Mutations in an antibody Fv designed against a putative quinol monooxygenase

The target was a putative quinol monooxygenase from Actinomycetes, or possibly one domain of it.

Target sequence (residues cited without a prefix): MSYVVRATWTSTADSVDVIGEVLRELAPLSRQEPGNELYVVHQEPNQPLVFHLFEVYTDEEAYRAHGESDHFQRLAVEKAIPILKSREREFHLTLDF

Starting Fv (heavy chain H: and light chain L:, each numbered sequentially): VH: QVQLQESGPGLVKPSETLSLTCTVSGSFDDDTYFHWVRQPPGKGLEGLGVIYGSGKTKYNSALMSRVTISKDNSKSQVSLKMSSLTAADTAVYYCARIEGNGYPDVWGQGTTVTVSS VL: DIQMTQSPSSLSASLGDRVTISCSASQGVSYVLNWYQQKPDGTVKLLIYYISHLASGVPSRFSGSGSGTDYTLTISSLQPEDIATYYCQQYSRLLLTFGGGTKLEIK

Co-folded model of the target and the binder:
């Protein structure tokens, strides 16, 4: 049973390029975390300011470690999050089918 | 909502160890980060350190050899220990909470500690 | 480590005045710069976060601006309840670094 995070990062016309640069660096670093199972950045075809993040972690403690990581603090907390229009997260658990 | 309350001794002798407790009423979960901040008389605010949701800590480099921050989730408490006290450690001590958004949004009222022989 | 320099250290102004307080950071790459108000009784409250966002319940006469290393808190029309000491604060990897403070008094 894995811990699923569905995040939505909404940028602005002025911030979208910086947000894209952050995610370009943040995604591969997040995938290297021991507890990360999946990290997929995606967009709707006609919503260029909105970034969706589909993330899977081994458990909730692994997601906490992601938030406490140096790369998340440097890239997300200190650069991206202050200039996002909004940031939303939903938390789910995988079902064992 | 969430409230923070510092408690501890008002008077402590030099060379002793200070022990302070911050009691959290309201939500106390693993996504919450806690800071200790102090203010010597007539001086500004000085961050002492932080405890993460995981229990990991980081300390002000000037004080890191003397400061320990810990938490007890079952009692909704965050603790500060500071060893080898001197008169320079006389201050009002605050605890403050961050909810992972990068700024402390809740402060305790502060507790006064005097270090004197 | 980041160091924060605040100026002036104290300021005396008349009611209704526009008041400006400056804060300079030793490193110029943080979007996480906050301002706090400390009342004379010692209570500390968040005024502004992320350089320019007003905290809940903060009057619109307060504003923040700046970029790089230089930041400003402005009170557009000074009120009696604004007597306080104001601190800028930088955040990096959960460590808090405060400026030296600016004590604001009414003439």
């Amino acid at each position: 049973m894995s811990y699923v995070v569905r995040a939505t990062w909404t940028s602005t016309a002025d911030s979208v390029d910086v947000i894209g640069e952050v995610l370009r660096e943040l995604a591969p670093l997040s995938r290297q975390e021991p507890g990360n199972e999946l990290y997929v950045v995606h967009q709707e075809p006609n919503q260029p300011l909105v970034f969706h993040l589909f993330e899977v972690y081994t458990d909730e403690e692994a997601y906490r470690a992601h938030g406490e990581s140096d790369h998340f603090q440097r890239l997300a907390v200190e650069k991206a999050i202050p200039i996002l229009k909004s940031r939303e997260r939903e938390f789910h658990l995988t079902l064992d089918f | 909502q969430v409230q923070l309350q510092e408690s501890g001794p008002g008077l402590v002798k030099p060379s002793e160890t200070l022990s302070l407790t911050c009691t959290v009423s309201g939500s106390f979960d693993d996504d919450t980060y806690f800071h200790w901040v102090r203010q010597p008389p007539g001086k500004g605010l000085e961050g002492l350190g932080v405890i993460y949701g995981s229990g990991k800590t980081k300390y002000n480099s000037a004080l890191m050899s003397r400061v320990t921050i810990s938490k007890d989730n079952s009692k909704s408490q965050v603790s500060l220990k500071m060893s080898s006290l001197t008169a320079a450690d006389t201050a009002v001590y605050y605890c403050a909470r961050i909810e992972g958004n990068g700024y402390p949004d809740v402060w305790g009222q502060g507790t006064t500690v005097t270090v004197s022989s | 480590d980041i160091q924060m320099t605040q100026s002036p250290s104290s300021l005396s102004a008349s009611l209704g005045d526009r008041v400006t307080i400056s804060c300079s950071a030793s490193q110029g790459v943080s979007y996480v710069l906050n301002w706090y108000q400390q009342k004379p009784d010692g209570t500390v409250k968040l005024l502004i976060y992320y350089i320019s966002h007003l905290a809940s319940g903060v009057p619109s006469r307060f504003s923040g601006s700046g970029s790089g290393t230089d930041y400003t808190l402005t009170i557009s029309s000074l009120q009696p309840e604004d007597i306080a000491t104001y601190y800028c604060q930088q955040y990096s990897r959960l460590l808090l670094t405060f400026g030296g403070g600016t004590k604001l008094e009414i003439k």

Every structure and binding outcome described here was predicted by computation, and none was measured.

1. For the variant combining H:Y52->H, L:Y50->M and L:R93->N, predicted binding was far weaker than that of the starting design, which remained the incumbent. Originally, H:Y52 in CDR-H2 lay against E68, and L:Y50 in CDR-L2 covered the nonpolar loop residues I81 and P82. L:R93 in CDR-L3 made a backbone hydrogen bond to E78, though its charge sat near the similarly positive R74. The candidate had no reliable pose, so the loss could not be traced to one mutation.

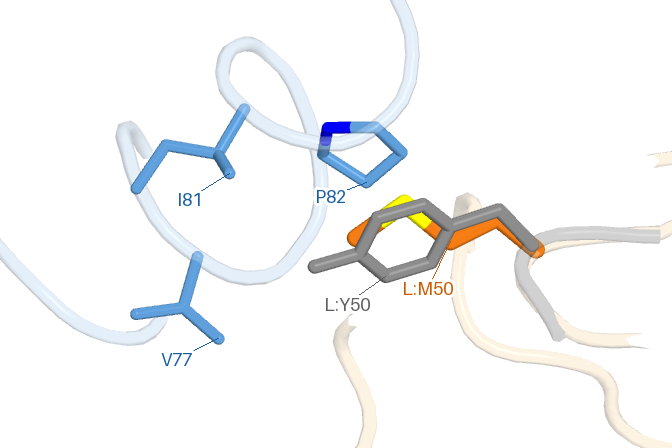
L:Y50->M near V77, I81 and P82, laid onto the incumbent's pose, with the old side chain gray, the new one orange and target residues blue. Each close-up shows one of several predicted models, with close polar atoms joined by dashes; the text counts only contacts that most of the models share.

2. It seemed from the prediction that L:Y31->F, L:S92->K and L:R93->Q together left affinity far lower. L:Y31 in CDR-L1 had hydrogen-bonded to E78, backbone to backbone, and rested on K79, P82 and I83, while L:S92 only grazed E78. The mutations removed a hydroxyl, added a long cation and neutralized L:R93. With no dependable model of the complex, their effects could not be separated.

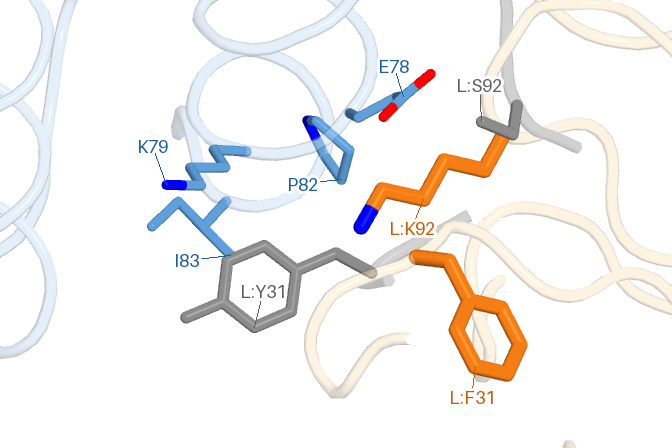
L:Y31->F and L:S92->K laid onto the incumbent's pose, with E78, K79, P82 and I83.

3. According to the prediction, H:G102->V made the binder much worse at holding the target. This CDR-H3 glycine had just reached V77, and the valine variant could not be placed with confidence. Although valine might seem a natural partner for V77, the site may have lacked room for it, or the loop may have needed a backbone conformation that glycine allows.

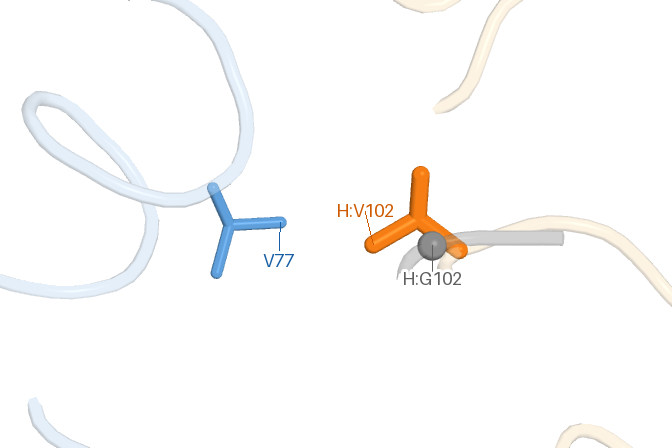
H:G102->V beside V77.

4. With H:G53->N in place, the modelled target was engaged about as well as by the incumbent, which was retained. Asparagine preserved the backbone hydrogen bond from this CDR-H2 position to E68, as might be expected of a contact that needs no side chain. It added nothing of its own, and the loss of a backbone hydrogen bond from H:D30 to R64 carried no evident cost.

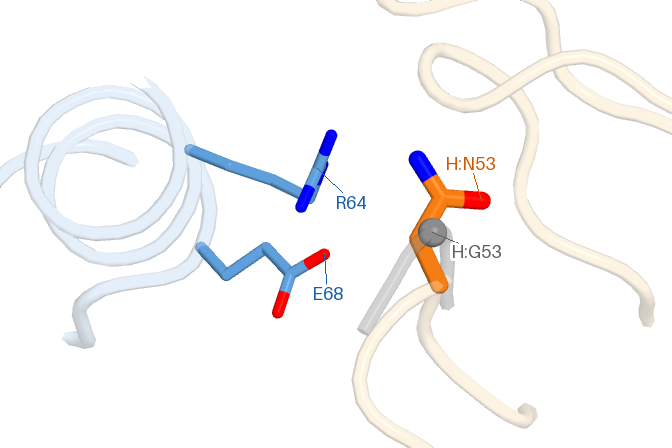
H:G53->N with R64 and E68.

5. In the H:Y33->R variant, predicted recognition of the target was poorer. The CDR-H1 tyrosine had lain against E68, a helical residue. Arginine could in principle have paired with that glutamate, but no trustworthy pose emerged. A flat ring probably suited the site better than a flexible, charged side chain.

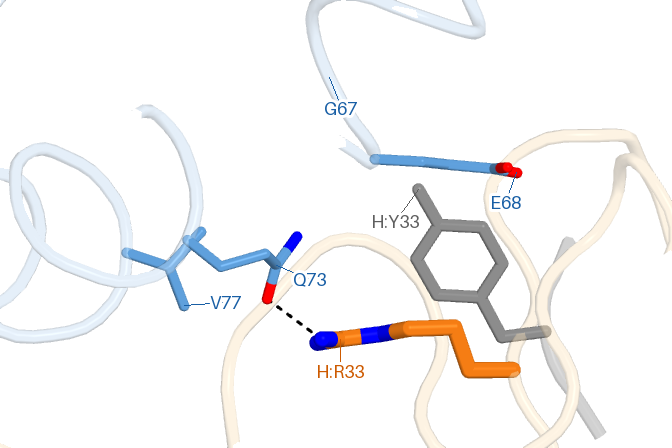
H:Y33->R with G67, E68, Q73 and V77.

6. For L:V32->Y against the incumbent, the computed outcome was strongly negative for binding. The CDR-L1 valine had made only glancing contact with V77, E78 and P82, and the tyrosine variant gave no credible pose. The larger ring may have crowded the place where the target's helix gives way to a loop, since light contact need not imply spare room.

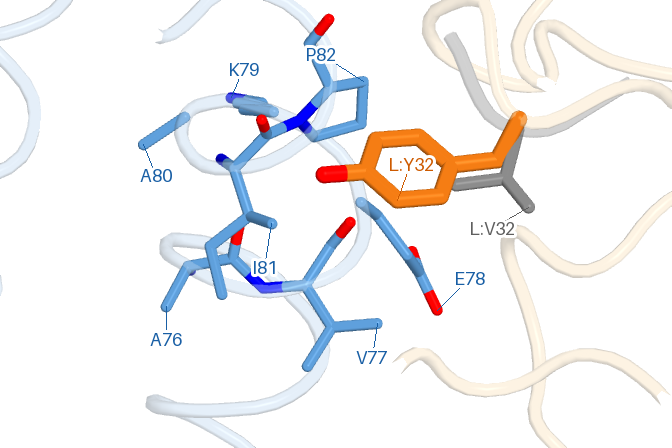
L:V32->Y laid onto the incumbent's pose, with the target stretch from A76 to P82.

7. For the H:Y33->W variant, binding was expected to be stronger than the incumbent's. Tyrosine had packed against E68, and tryptophan kept that contact while also reaching Q73. Its broader ring presumably covered more of the aliphatic portions of these polar side chains, consistent with the aromatic preference suggested by candidate 5. This candidate became the incumbent.

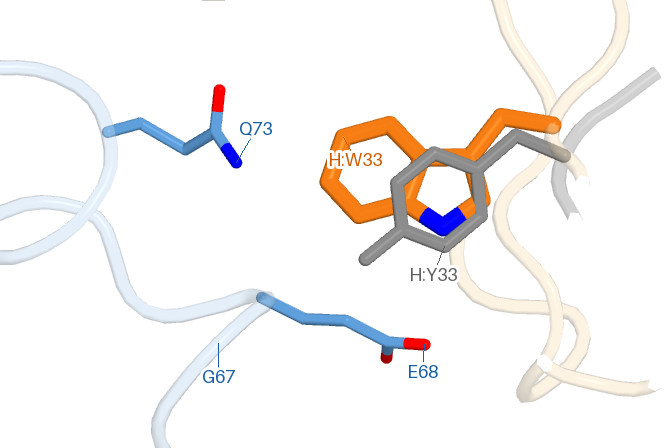
H:Y33->W with G67, E68 and Q73.

8. Together, L:Y31->T, L:Y91->P and L:R93->Y appeared to leave predicted affinity much lower. Besides shortening L:Y31 and replacing L:R93, this removed the CDR-L3 tyrosine that had hydrogen-bonded to Q73 and leaned on V77. Proline could also have distorted that loop. Each explanation was plausible, but the candidate had no reliable pose and the mutations were not tested singly.

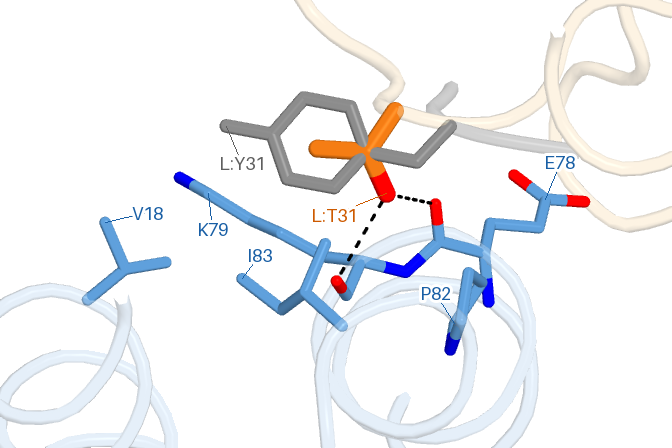
L:Y31->T with V18, E78, K79, P82 and I83.

9. The prediction indicated that L:L94->G made the binder better at holding the target. The CDR-L3 leucine had packed against Q73, which glycine only brushed, and H:W33 lost its contact with E68. However, H:K56 gained a hydrogen bond to the E68 backbone, and H:K58 formed a salt bridge with D70. Removing the leucine may have let the Fv settle slightly differently, bringing these CDR-H2 lysines to an acidic part of the target. The mutation was carried forward alongside H:W33.

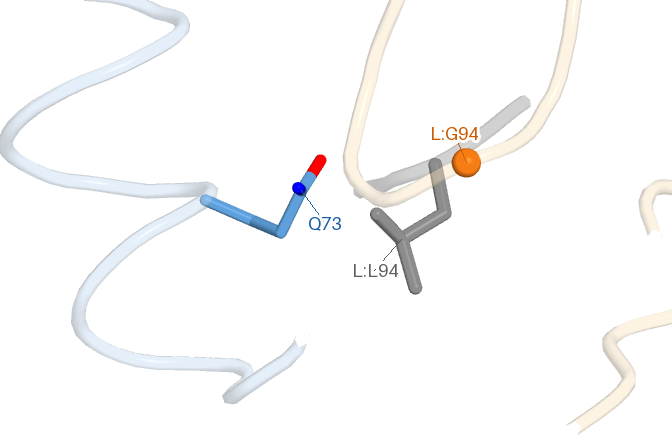
L:L94->G beside Q73.

10. With L:S30->D in place, predicted engagement of the target matched the incumbent's, and the mutation was not kept. The CDR-L1 serine had rested on E78, whereas aspartate packed against K79 and placed its negative charge near that of E78. Elsewhere, H:D31 gained a salt bridge to R89 and H:S54 met R64, but H:D30 approached the acidic E60. The favorable and unfavorable changes may have cancelled.

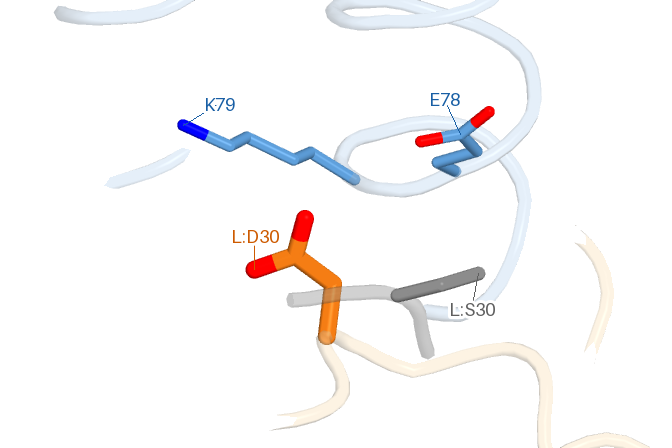
L:S30->D with E78 and K79.

11. In the L:Y31->R variant, computed recognition was poorer. Arginine retained the backbone hydrogen bond with E78 and the packing on P82 and I83, but lost tyrosine's contact with K79. H:W33 regained E68, while H:K56 lost its bond to that residue's backbone. A cation was probably a poorer match than an aromatic ring for a surface made of a lysine and nonpolar loop residues.

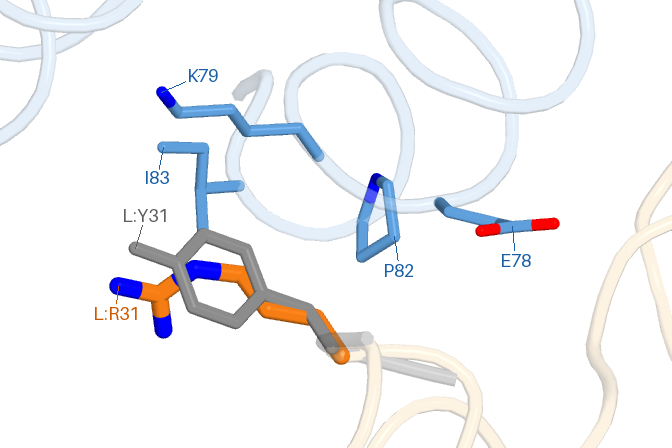
L:Y31->R with E78, K79, P82 and I83.

12. The computed outcome of H:D31->E was essentially flat for binding, and the incumbent stood. This CDR-H1 aspartate had no consistent target contact in the incumbent, whereas the longer glutamate formed a salt bridge with R89. H:D30 meanwhile came near the like charge of E60. That repulsion may have offset the gain, or the new ion pair may have contributed little, as is common for exposed ones.

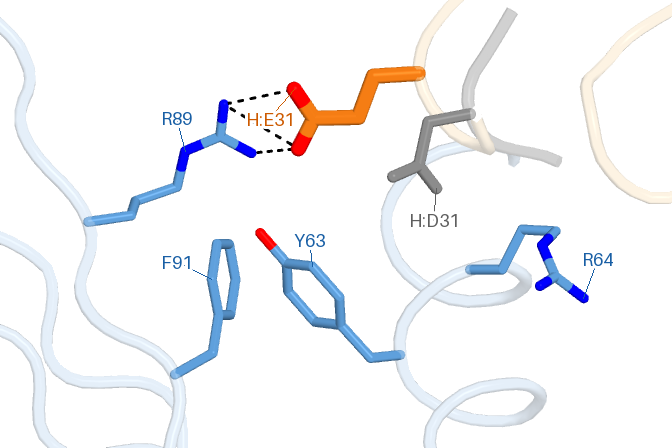
H:D31->E with Y63, R64, R89 and F91.

13. For the variant carrying H:Y52->N, H:G53->S and L:Y91->E, expected binding was far weaker than the incumbent's. H:Y52 and H:G53 had both contacted E68, while L:Y91 had hydrogen-bonded to Q73 and packed along Q73, V77 and E78. No confident placement was obtained. Losing both rings and putting an acid near E78 could have been costly, although no mutation was isolated.

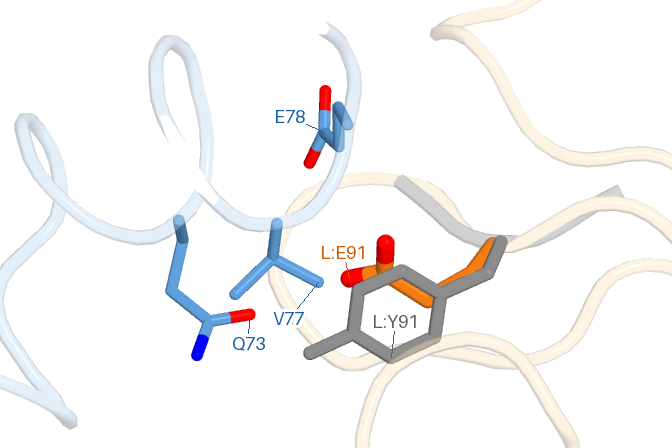
L:Y91->E laid onto the incumbent's pose, with Q73, V77 and E78.

14. It seemed that H:W33->Y, H:Y52->F and L:R93->I jointly left predicted affinity higher. The restored H:Y33 packed on E68, where tryptophan had by then been touching Q73 instead. H:F52 kept the contact with E68, suggesting that the hydroxyl was dispensable. L:I93 preserved arginine's backbone hydrogen bond to E78 and added packing against D70 and Q73, and H:K56 gained a salt bridge with D70. Fuller coverage of this helical surface may explain the improvement, though no single mutation could be credited. All three joined L:G94 in the new incumbent.

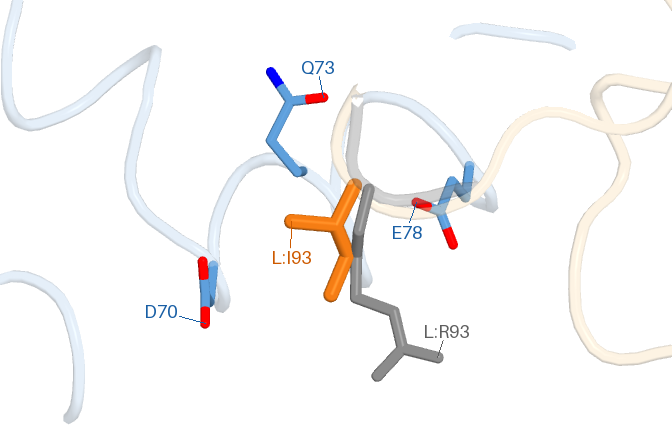
L:R93->I with D70, Q73 and E78.

15. According to the prediction, L:V29->G left the binder no better or worse at holding the target, and it was not adopted. The CDR-L1 valine had scarcely met K79, and glycine made similarly faint contact with E78 and K79, suggesting a peripheral position. The salt bridge from H:D31 to R64 disappeared without apparent penalty.

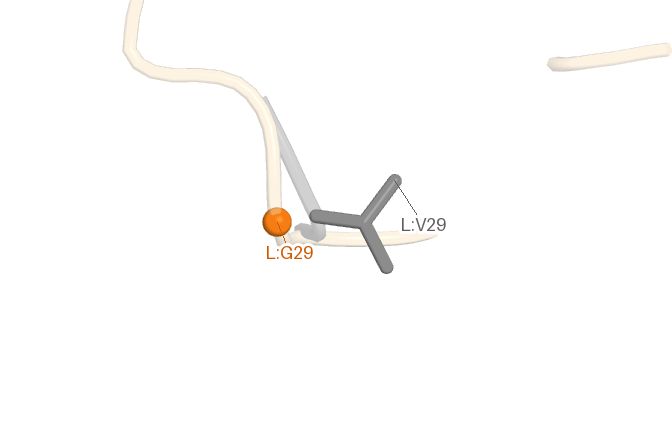
L:V29->G, with no target residue close enough to be drawn.

16. With L:Y31->I in place, the modelled target was engaged far less well than by the incumbent. Isoleucine kept contact with P82 but lost K79, I83 and the backbone hydrogen bond with E78. H:Y33 gained a hydrogen bond to Q73, while H:D30 lost its backbone bond to R64 and H:D31 its salt bridge there. Hydrophobicity alone appeared insufficient, and the shorter, branched side chain probably could not span the surface that tyrosine covered.

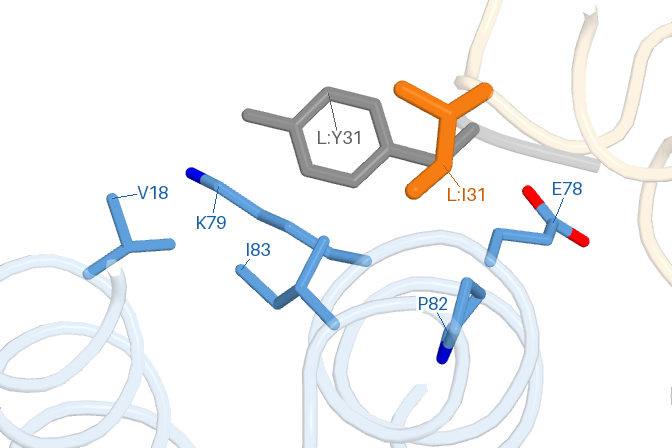
L:Y31->I with V18, E78, K79, P82 and I83.

Candidate 14 was the best design overall, differing from the start by H:Y52->F, L:R93->I and L:L94->G. Its predicted binding was far better than the starting design's, and its interface was modelled with moderate confidence.

Final Fv: VH: QVQLQESGPGLVKPSETLSLTCTVSGSFDDDTYFHWVRQPPGKGLEGLGVIFGSGKTKYNSALMSRVTISKDNSKSQVSLKMSSLTAADTAVYYCARIEGNGYPDVWGQGTTVTVSS VL: DIQMTQSPSSLSASLGDRVTISCSASQGVSYVLNWYQQKPDGTVKLLIYYISHLASGVPSRFSGSGSGTDYTLTISSLQPEDIATYYCQQYSIGLLTFGGGTKLEIK

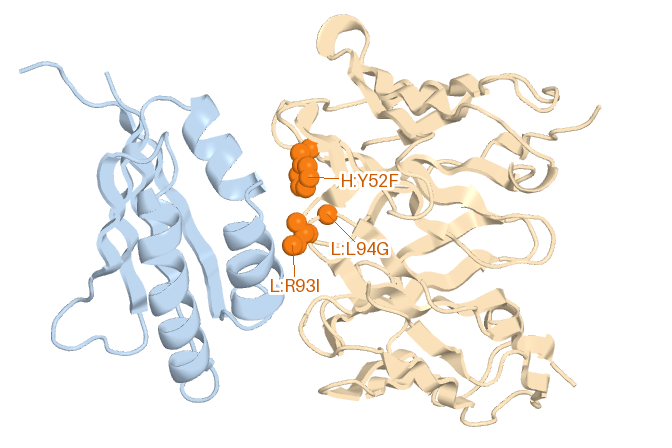
The final complex, with the target pale blue, the binder pale orange and side chains that differ from the start as orange spheres.

The predictions favored a binder that covered the largely helical surface from R64 to K79, and the loop beyond, with aromatic rings and backbone hydrogen bonds. On the heavy chain, this meant aromatics at H:33 and H:52 against E68, hydrogen bonds to E68 from H:G53 and H:S54, and lysines at H:56 and H:58 facing D70. H:D30 and H:D31 paired with R64, although individual bonds there appeared expendable. On the light chain, tyrosine at L:31, spanning K79, P82 and I83, was preferred to both arginine and isoleucine. L:Y50 on P82 and L:Y91 along Q73, V77 and E78 were also retained, but were tested only in combinations. Glycine was favored over leucine at L:94, and isoleucine at L:93 formed part of a favorable set.

The predictions disfavored added bulk at H:G102 and L:V32, and arginine in place of the rings at H:33 and L:31. Introducing an acid at L:30 or lengthening the one at H:31 brought no predicted gain.